Researcher: The site on our target, a PepSY domain-containing protein from Vibrio, mixes greasy side chains with polar and charged ones on a mostly helical surface. A binder has to cover the first kind without cutting the others off from water and hydrogen-bond partners.

The target sequence is: MKAIIAVVSVCMSLSAYAMTDQDICEAYGVAIASNSTHDQVHFFDEIRYRIENKSWSLSSEECNNLSMEAKYEFDVDLMIEMGTD

The starting minibinder, 93 residues long, is: MSKAEELAELIKENAQGKGLSDVVMSMLRENLSKLPPEILDSLISIFKGGDSPDFAFERAGAELDSIDPEENASARLVALLLRKIYDAYKAAQ

In silico complex, binder last:
């Protein structure tokens, strides 16, 4: 009786903390808006990694739209913060 | 001078430098170097062609989107980069 492998629970736990593809695209947009070179490279590399592993679900257009919305929201929030004392 | 380097400079010229920080240029050059030569030649022709940047970016994106990401992941990544570069260019108009 050696057909039982308890690998599934570990994989499920790891996936519970993973960013979604949508989260990655939004984080990339914020990285651009904040001029964070480290974060831009990090999230772009994550997109590449997921594409190479056939786990990426978004088109370039979908990802760009999410990034642009997140960038815009970041820019607006920054303008509000700069306008307050 | 590699075709990828030539193409990166043509993209920069068409975008009037917008959206092209040093890190974006580095990511762009890296991924352009992984495209098939025939795709590089086609993209160079598009950005050299004298069309407006609007038409050049649209046609380049369409060509890259036609490539199966399972066959070339860099084509999808370049398409994403070009869309962001173009959006920065348009925002500056």
């Amino acid at each position: 009786m050696k057909a039982i492998i308890a690998v599934v629970s570990v994989c499920m736990s790891l996936s519970a903390y993973a960013m979604t593809d949508q989260d990655i695209c939004e984080a990339y947009g914020v990285a651009i808006a904040s001029n964070s070179t480290h974060d831009q490279v990090h999230f772009f590399d994550e997109i590449r990694y997921r594409i190479e592993n056939k786990s990426w679900s978004l088109s370039s257009e979908e990802c760009n739209n999410l990034s642009m919305e997140a960038k815009y929201e970041f820019d607006v929030d920054l303008m509000i913060e700069m306008g307050t004392d | 001078m590699s075709k990828a380097e030539e193409l990166a400079e043509l993209i920069k010229e068409n975008a009037q430098g917008k959206g092209l920080s040093d890190v974006v240029m580095s990511m762009l050059r890296e991924n352009l170097s992984k495209l098939p030569p025939e795709i590089l030649d086609s993209l160079i022709s598009i950005f050299k062609g004298g069309d407006s940047p609007d038409f050049a970016f649209e046609r380049a994106g369409a060509e890259l989107d036609s490539i199966d990401p399972e066959e070339n992941a860099s084509a999808r990544l370049v398409a994403l980069l070009l869309r962001k570069i173009y959006d920065a260019y348009k925002a500056a108009q």

Modeller: Every structure and outcome here is computed, and none comes from measurement. Binder helix 5 lies across the target's F44, I47 and I51 and extends toward its S60 and N64. Helix 2 runs alongside, meeting the target's T37, F44 and R48. Each mutant is compared with the parent, meaning the best design so far.

Researcher: Is the R83N mutant a poorer binder than the parent?

Modeller: Yes, it is predicted to be far poorer. The binder's R83, on helix 5, rests against the target's S60, E61 and N64. Asparagine is shorter and uncharged, so it may lose both that reach and an attraction to E61. The mutant has no reliable bound pose in which to check this.

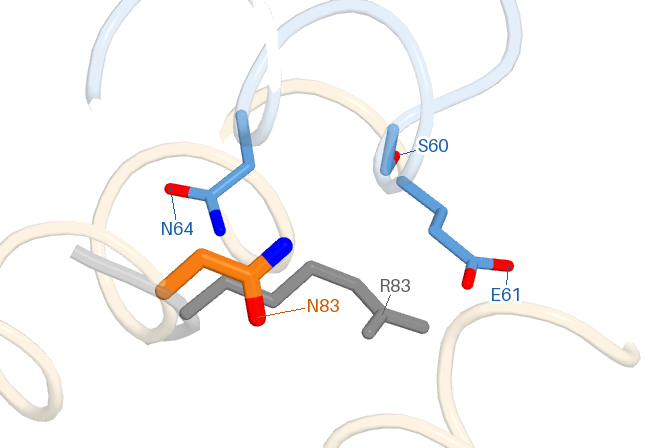
R83N beside target S60, E61 and N64, with the old side chain gray, the new one orange and target residues blue. In every panel, a dashed line is a polar contact in that particular model; the discussion ignores those that don't recur across predictions.

Researcher: State how L77M alters the interaction with the target.

Modeller: The predicted interaction is greatly diminished. The binder's L77, also on helix 5, nestles among the target's F44, I47, R48 and I51. Methionine is hydrophobic too, but unbranched and more flexible, so shape may matter here. That is an inference, since the mutant cannot be placed on the target with confidence.

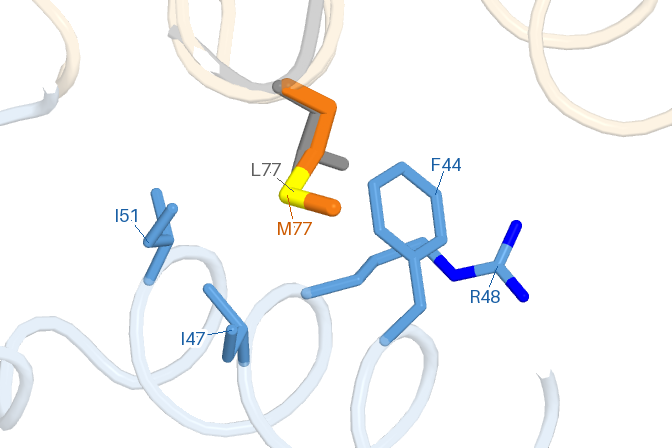
L77M laid onto the parent's pose, with target F44, I47, R48 and I51.

Researcher: Is R76F a neutral change as far as binding goes?

Modeller: No, it is predicted to be highly beneficial, and this mutant becomes the parent. On helix 5, R76 touches the target's I51 and S60, with a backbone hydrogen bond to S60. F76 keeps both neighbours and adds the target's I47, W56 and S59, so a ring probably suits this largely nonpolar patch better than a charge. Elsewhere, binder R83 gains a hydrogen bond to target S60, while binder L77 loses touch with target I51.

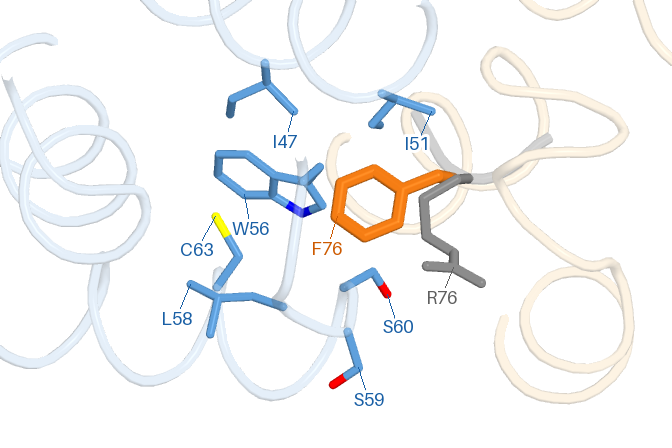
R76F among target I47, I51, W56, S59 and S60.

Researcher: What happens to binding when the binder carries F76D?

Modeller: Predicted binding deteriorates sharply, so F76 stays. Aspartate gives up the ring's packing and makes only a backbone hydrogen bond to the target's S60, which loses its hydrogen bonds with binder D65 and R83. A short carboxylate is costly to remove from water and probably leaves the greasy patch uncovered.

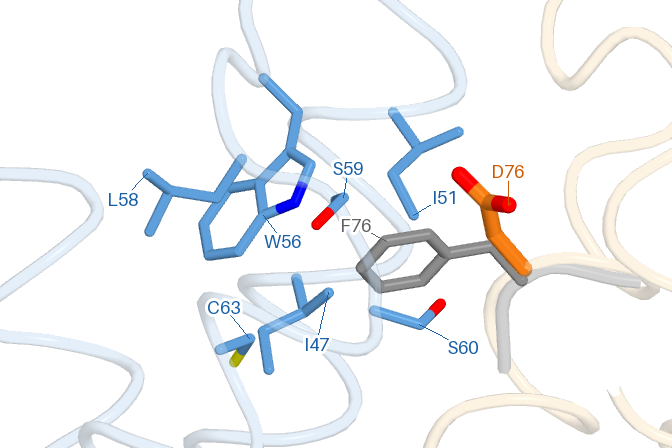
F76D with target I47, I51, W56 and S60.

Researcher: What's the likely effect of L77I?

Modeller: A loss in binding is expected. Isoleucine keeps leucine's contacts with the target's F44 and I47 but no longer packs against its R48. Binder N31 and S74 gain hydrogen bonds to that arginine, while binder K34 brings a positive charge near it. Branching closer to the backbone may fit this space less well.

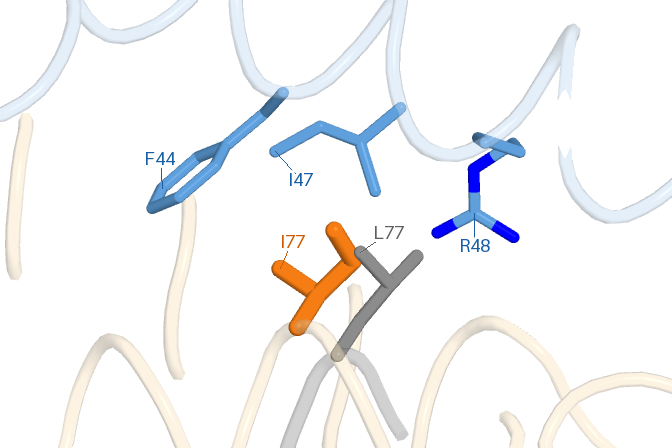
L77I against target F44, I47 and R48.

Researcher: Summarise the binding consequence of L77F.

Modeller: Reduced binding is predicted, and L77 stays. The ring meets the same target residues as leucine, F44, I47 and R48, but the surroundings shift. Binder P69 and L80 gain packing, while binder K84 loses its hydrogen bond to target N64, and binder D65 approaches the like-charged target E61. The extra bulk may alter how the binder sits.

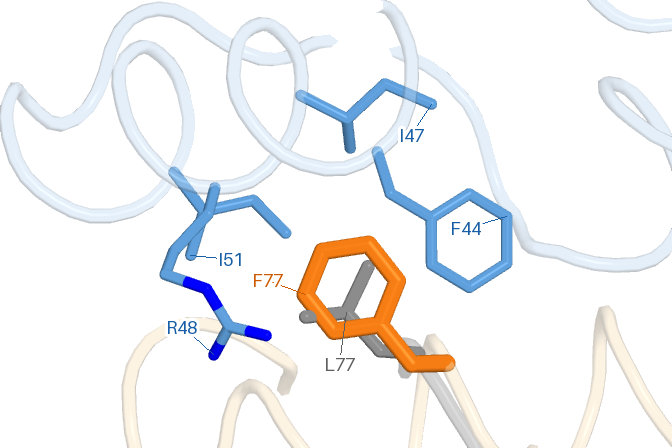
L77F against target F44, I47, R48 and I51.

Researcher: Is the G61I mutant a poorer binder than the parent?

Modeller: No, it is predicted to be a better binder, and the edit is carried forward. Neither residue at this helix 4 position makes a lasting contact with the target, so direct contacts don't explain the gain. Replacing a flexible glycine may steady the binder's fold. On helix 2, M27 now reaches target Q40 and N31 hydrogen-bonds to target R48, although K34 also comes near that positive charge.

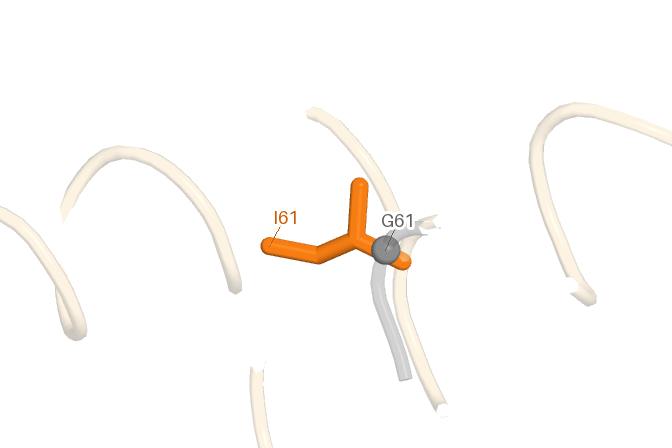
G61I in the binder, with no target residue near enough to be drawn.

Researcher: State how L80N alters the interaction.

Modeller: The modelled interaction is greatly diminished. L80, on binder helix 5, lies against the target's F44, C63 and N64. Asparagine keeps only F44 of these and adds a backbone hydrogen bond to target S60, while binder D65 loses its bond to that serine. A polar amide seems a poor exchange for leucine's nonpolar surface.

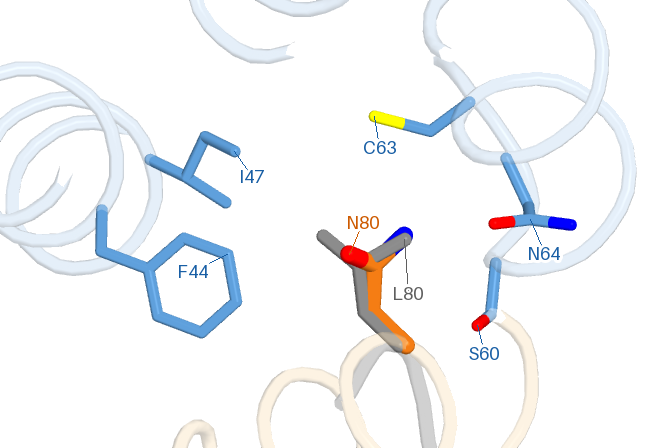
L80N near target F44, S60, C63 and N64.

Researcher: Is K34R a neutral change?

Modeller: Yes, it is predicted to be neutral, and the parent keeps K34. Both side chains put a positive charge from helix 2 near the target's R48. Arginine adds some packing against it but presumably leaves any repulsion in place.

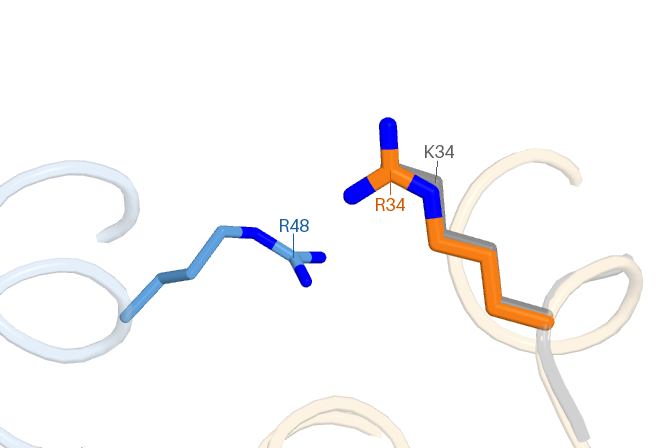
K34R next to target R48.

Researcher: What happens to binding when the binder carries L80I?

Modeller: Binding is expected to stay level, so L80 remains. Isoleucine still touches the target's F44 and C63 and trades N64 for S60, while binder F76 picks up target L58. This position appears to accept either branched aliphatic shape, unlike binder position 77.

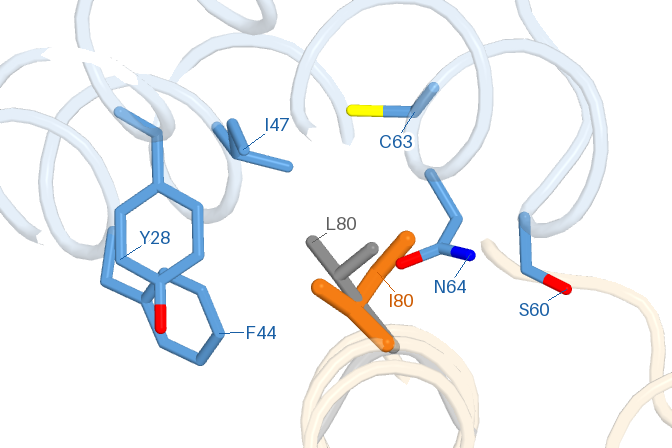
L80I among target F44, S60, C63 and N64.

Researcher: What's the likely effect of K84R?

Modeller: A gain in binding is predicted, and K84R joins G61I/R76F in the parent. On helix 5, lysine leans on the target's I32 and hydrogen-bonds to its N64. Arginine keeps I32 and bonds to the target's Y28 and Q40 instead, while binder L80 also reaches Y28. The charge is unchanged, so the benefit probably comes from the broad guanidinium group bridging polar partners.

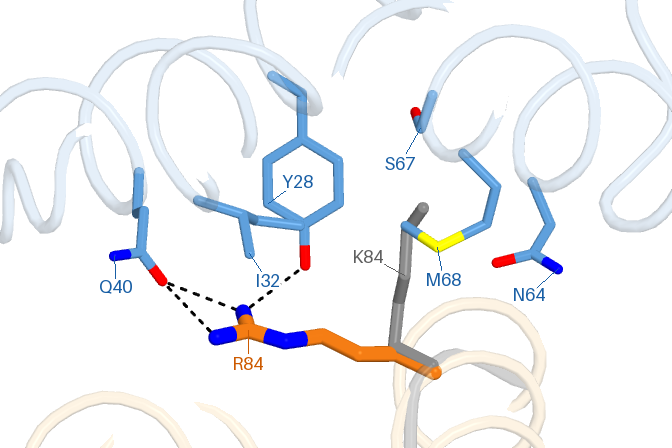
K84R with target Y28, I32, Q40 and N64.

Researcher: Summarise the binding consequence of E70P.

Modeller: Predicted binding is unaltered, and the edit is not kept. Glutamate and proline in this binder loop both rest against the target's K54. Losing the negative charge has no evident cost, which suggests that attraction to this lysine contributes little.

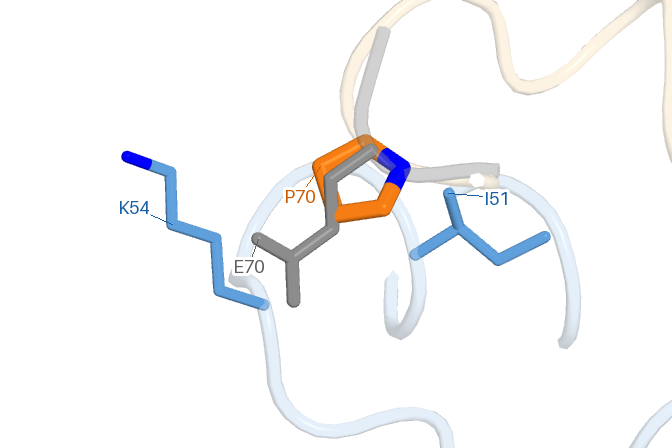
E70P near target I51 and K54.

Researcher: Is the V23M mutant a poorer binder than the parent?

Modeller: No, it is modelled as an equivalent binder, so V23 stays. Valine on helix 2 touches the target's T37, and the longer methionine also reaches its Q40. However, binder M27 loses contact with target Q40 and V41, so the changes may cancel.

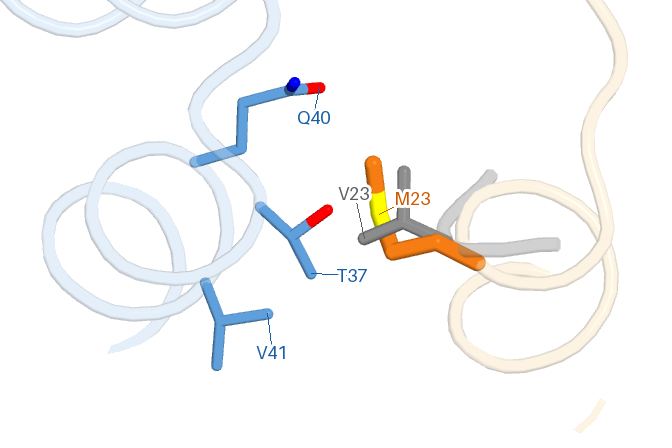
V23M beside target T37, Q40 and V41.

Researcher: State how M27R alters the interaction.

Modeller: It leaves the predicted strength about the same, and M27 is retained. Methionine on helix 2 spans the target's Q40, V41 and F44, whereas arginine meets only F44. Binder P69, S74 and L80 also lose their respective contacts with target I51, R48 and Y28. The contacts don't explain why these losses cost so little.

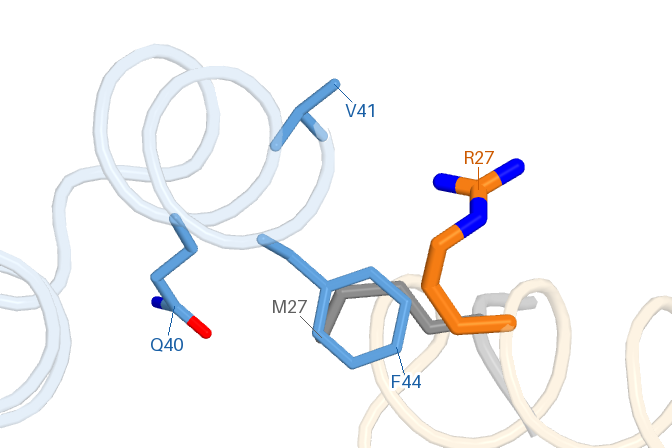
M27R beside target Q40, V41 and F44.

Researcher: Is L80H neutral as far as binding goes?

Modeller: No, it is predicted to be very detrimental. Histidine keeps the target's Y28, C63 and N64 and gains a backbone hydrogen bond to its S60, but loses F44. Binder D65 loses its bond to target S60, and binder M27 leaves target Q40 and V41. As with asparagine, a polar side chain seems ill suited to this spot.

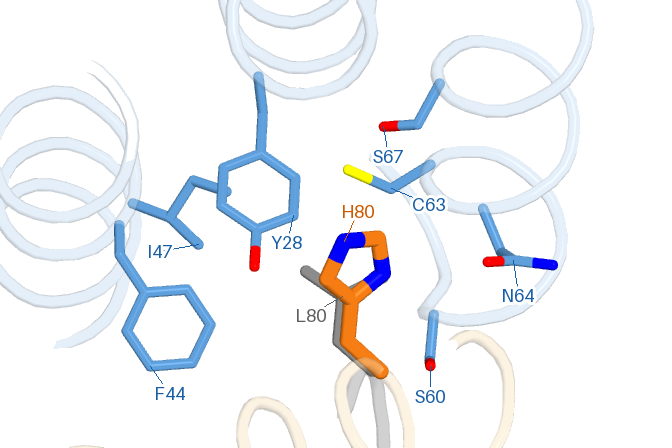
L80H among target Y28, F44, S60, C63 and N64.

Researcher: What happens to binding when the binder carries F76E?

Modeller: Binding is expected to deteriorate. Of the ring's target neighbours, I47, I51, W56, S59 and S60, glutamate keeps only I51. Binder L77 gains contact with that isoleucine as P69 loses it, and binder M27 parts from target Q40 and V41. A charged group again seems a poor match for the patch.

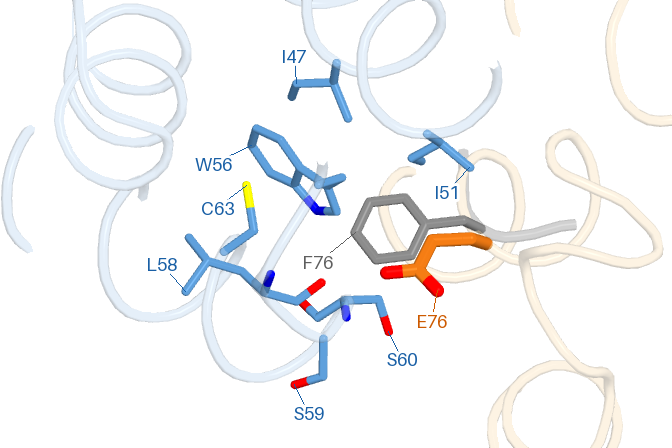
F76E with target I47, I51, W56, S59 and S60.

Researcher: What's the likely effect of F76Y?

Modeller: No real change is predicted, so the parent keeps F76. Tyrosine preserves the ring's contacts, adds the target's L58, and hydrogen-bonds to its W56 and the backbone of L58 and S59. Binder L80 loses contact with target Y28. The new bonds may only repay the cost of taking the hydroxyl out of water.

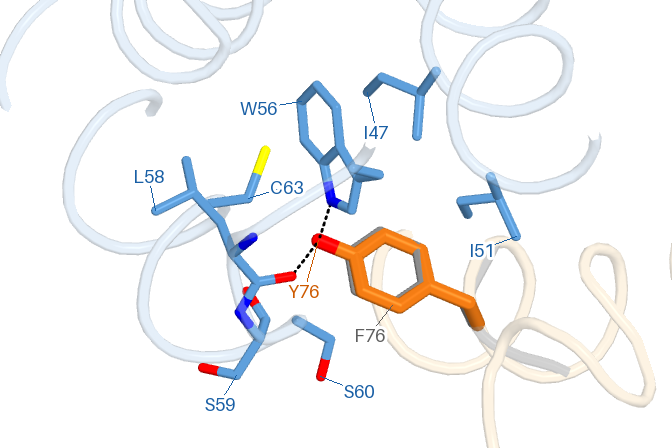
F76Y with target I47, I51, W56, L58, S59 and S60.

Researcher: Which design comes out best overall?

Modeller: G61I/R76F/K84R, which has a confidently modelled interface and is predicted to bind far better than the start.

Its sequence is: MSKAEELAELIKENAQGKGLSDVVMSMLRENLSKLPPEILDSLISIFKGGDSPDFAFERAIAELDSIDPEENASAFLVALLLRRIYDAYKAAQ

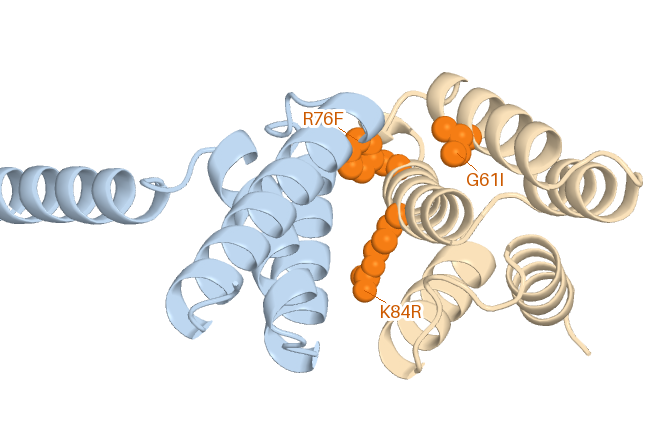
The whole final complex, with the target pale blue, the binder pale orange and the G61I/R76F/K84R side chains as orange spheres.

Researcher: What does this target want from a binder?

Modeller: The predictions favor an interface carried by binder helix 5. Position 76 does best with an aromatic ring, phenylalanine or tyrosine, against the target's I47, I51 and W56. Position 77 prefers leucine against the target's F44, I47 and R48, and position 80 takes leucine or isoleucine beside its F44 and C63. Further along, arginine suits the polar surroundings, outdoing asparagine at 83, near target S60 and E61, and lysine at 84, where it bridges target Y28 and Q40. Away from the interface, isoleucine is favored over glycine at binder position 61, while the edits at 23, 27, 34 and 70 make little difference.

The predictions argue against charged side chains at binder position 76, polar ones at 80, and even the hydrophobic substitutes methionine, isoleucine and phenylalanine at 77. They favor closely fitted nonpolar side chains at the centre, with long hydrogen-bond donors beside them.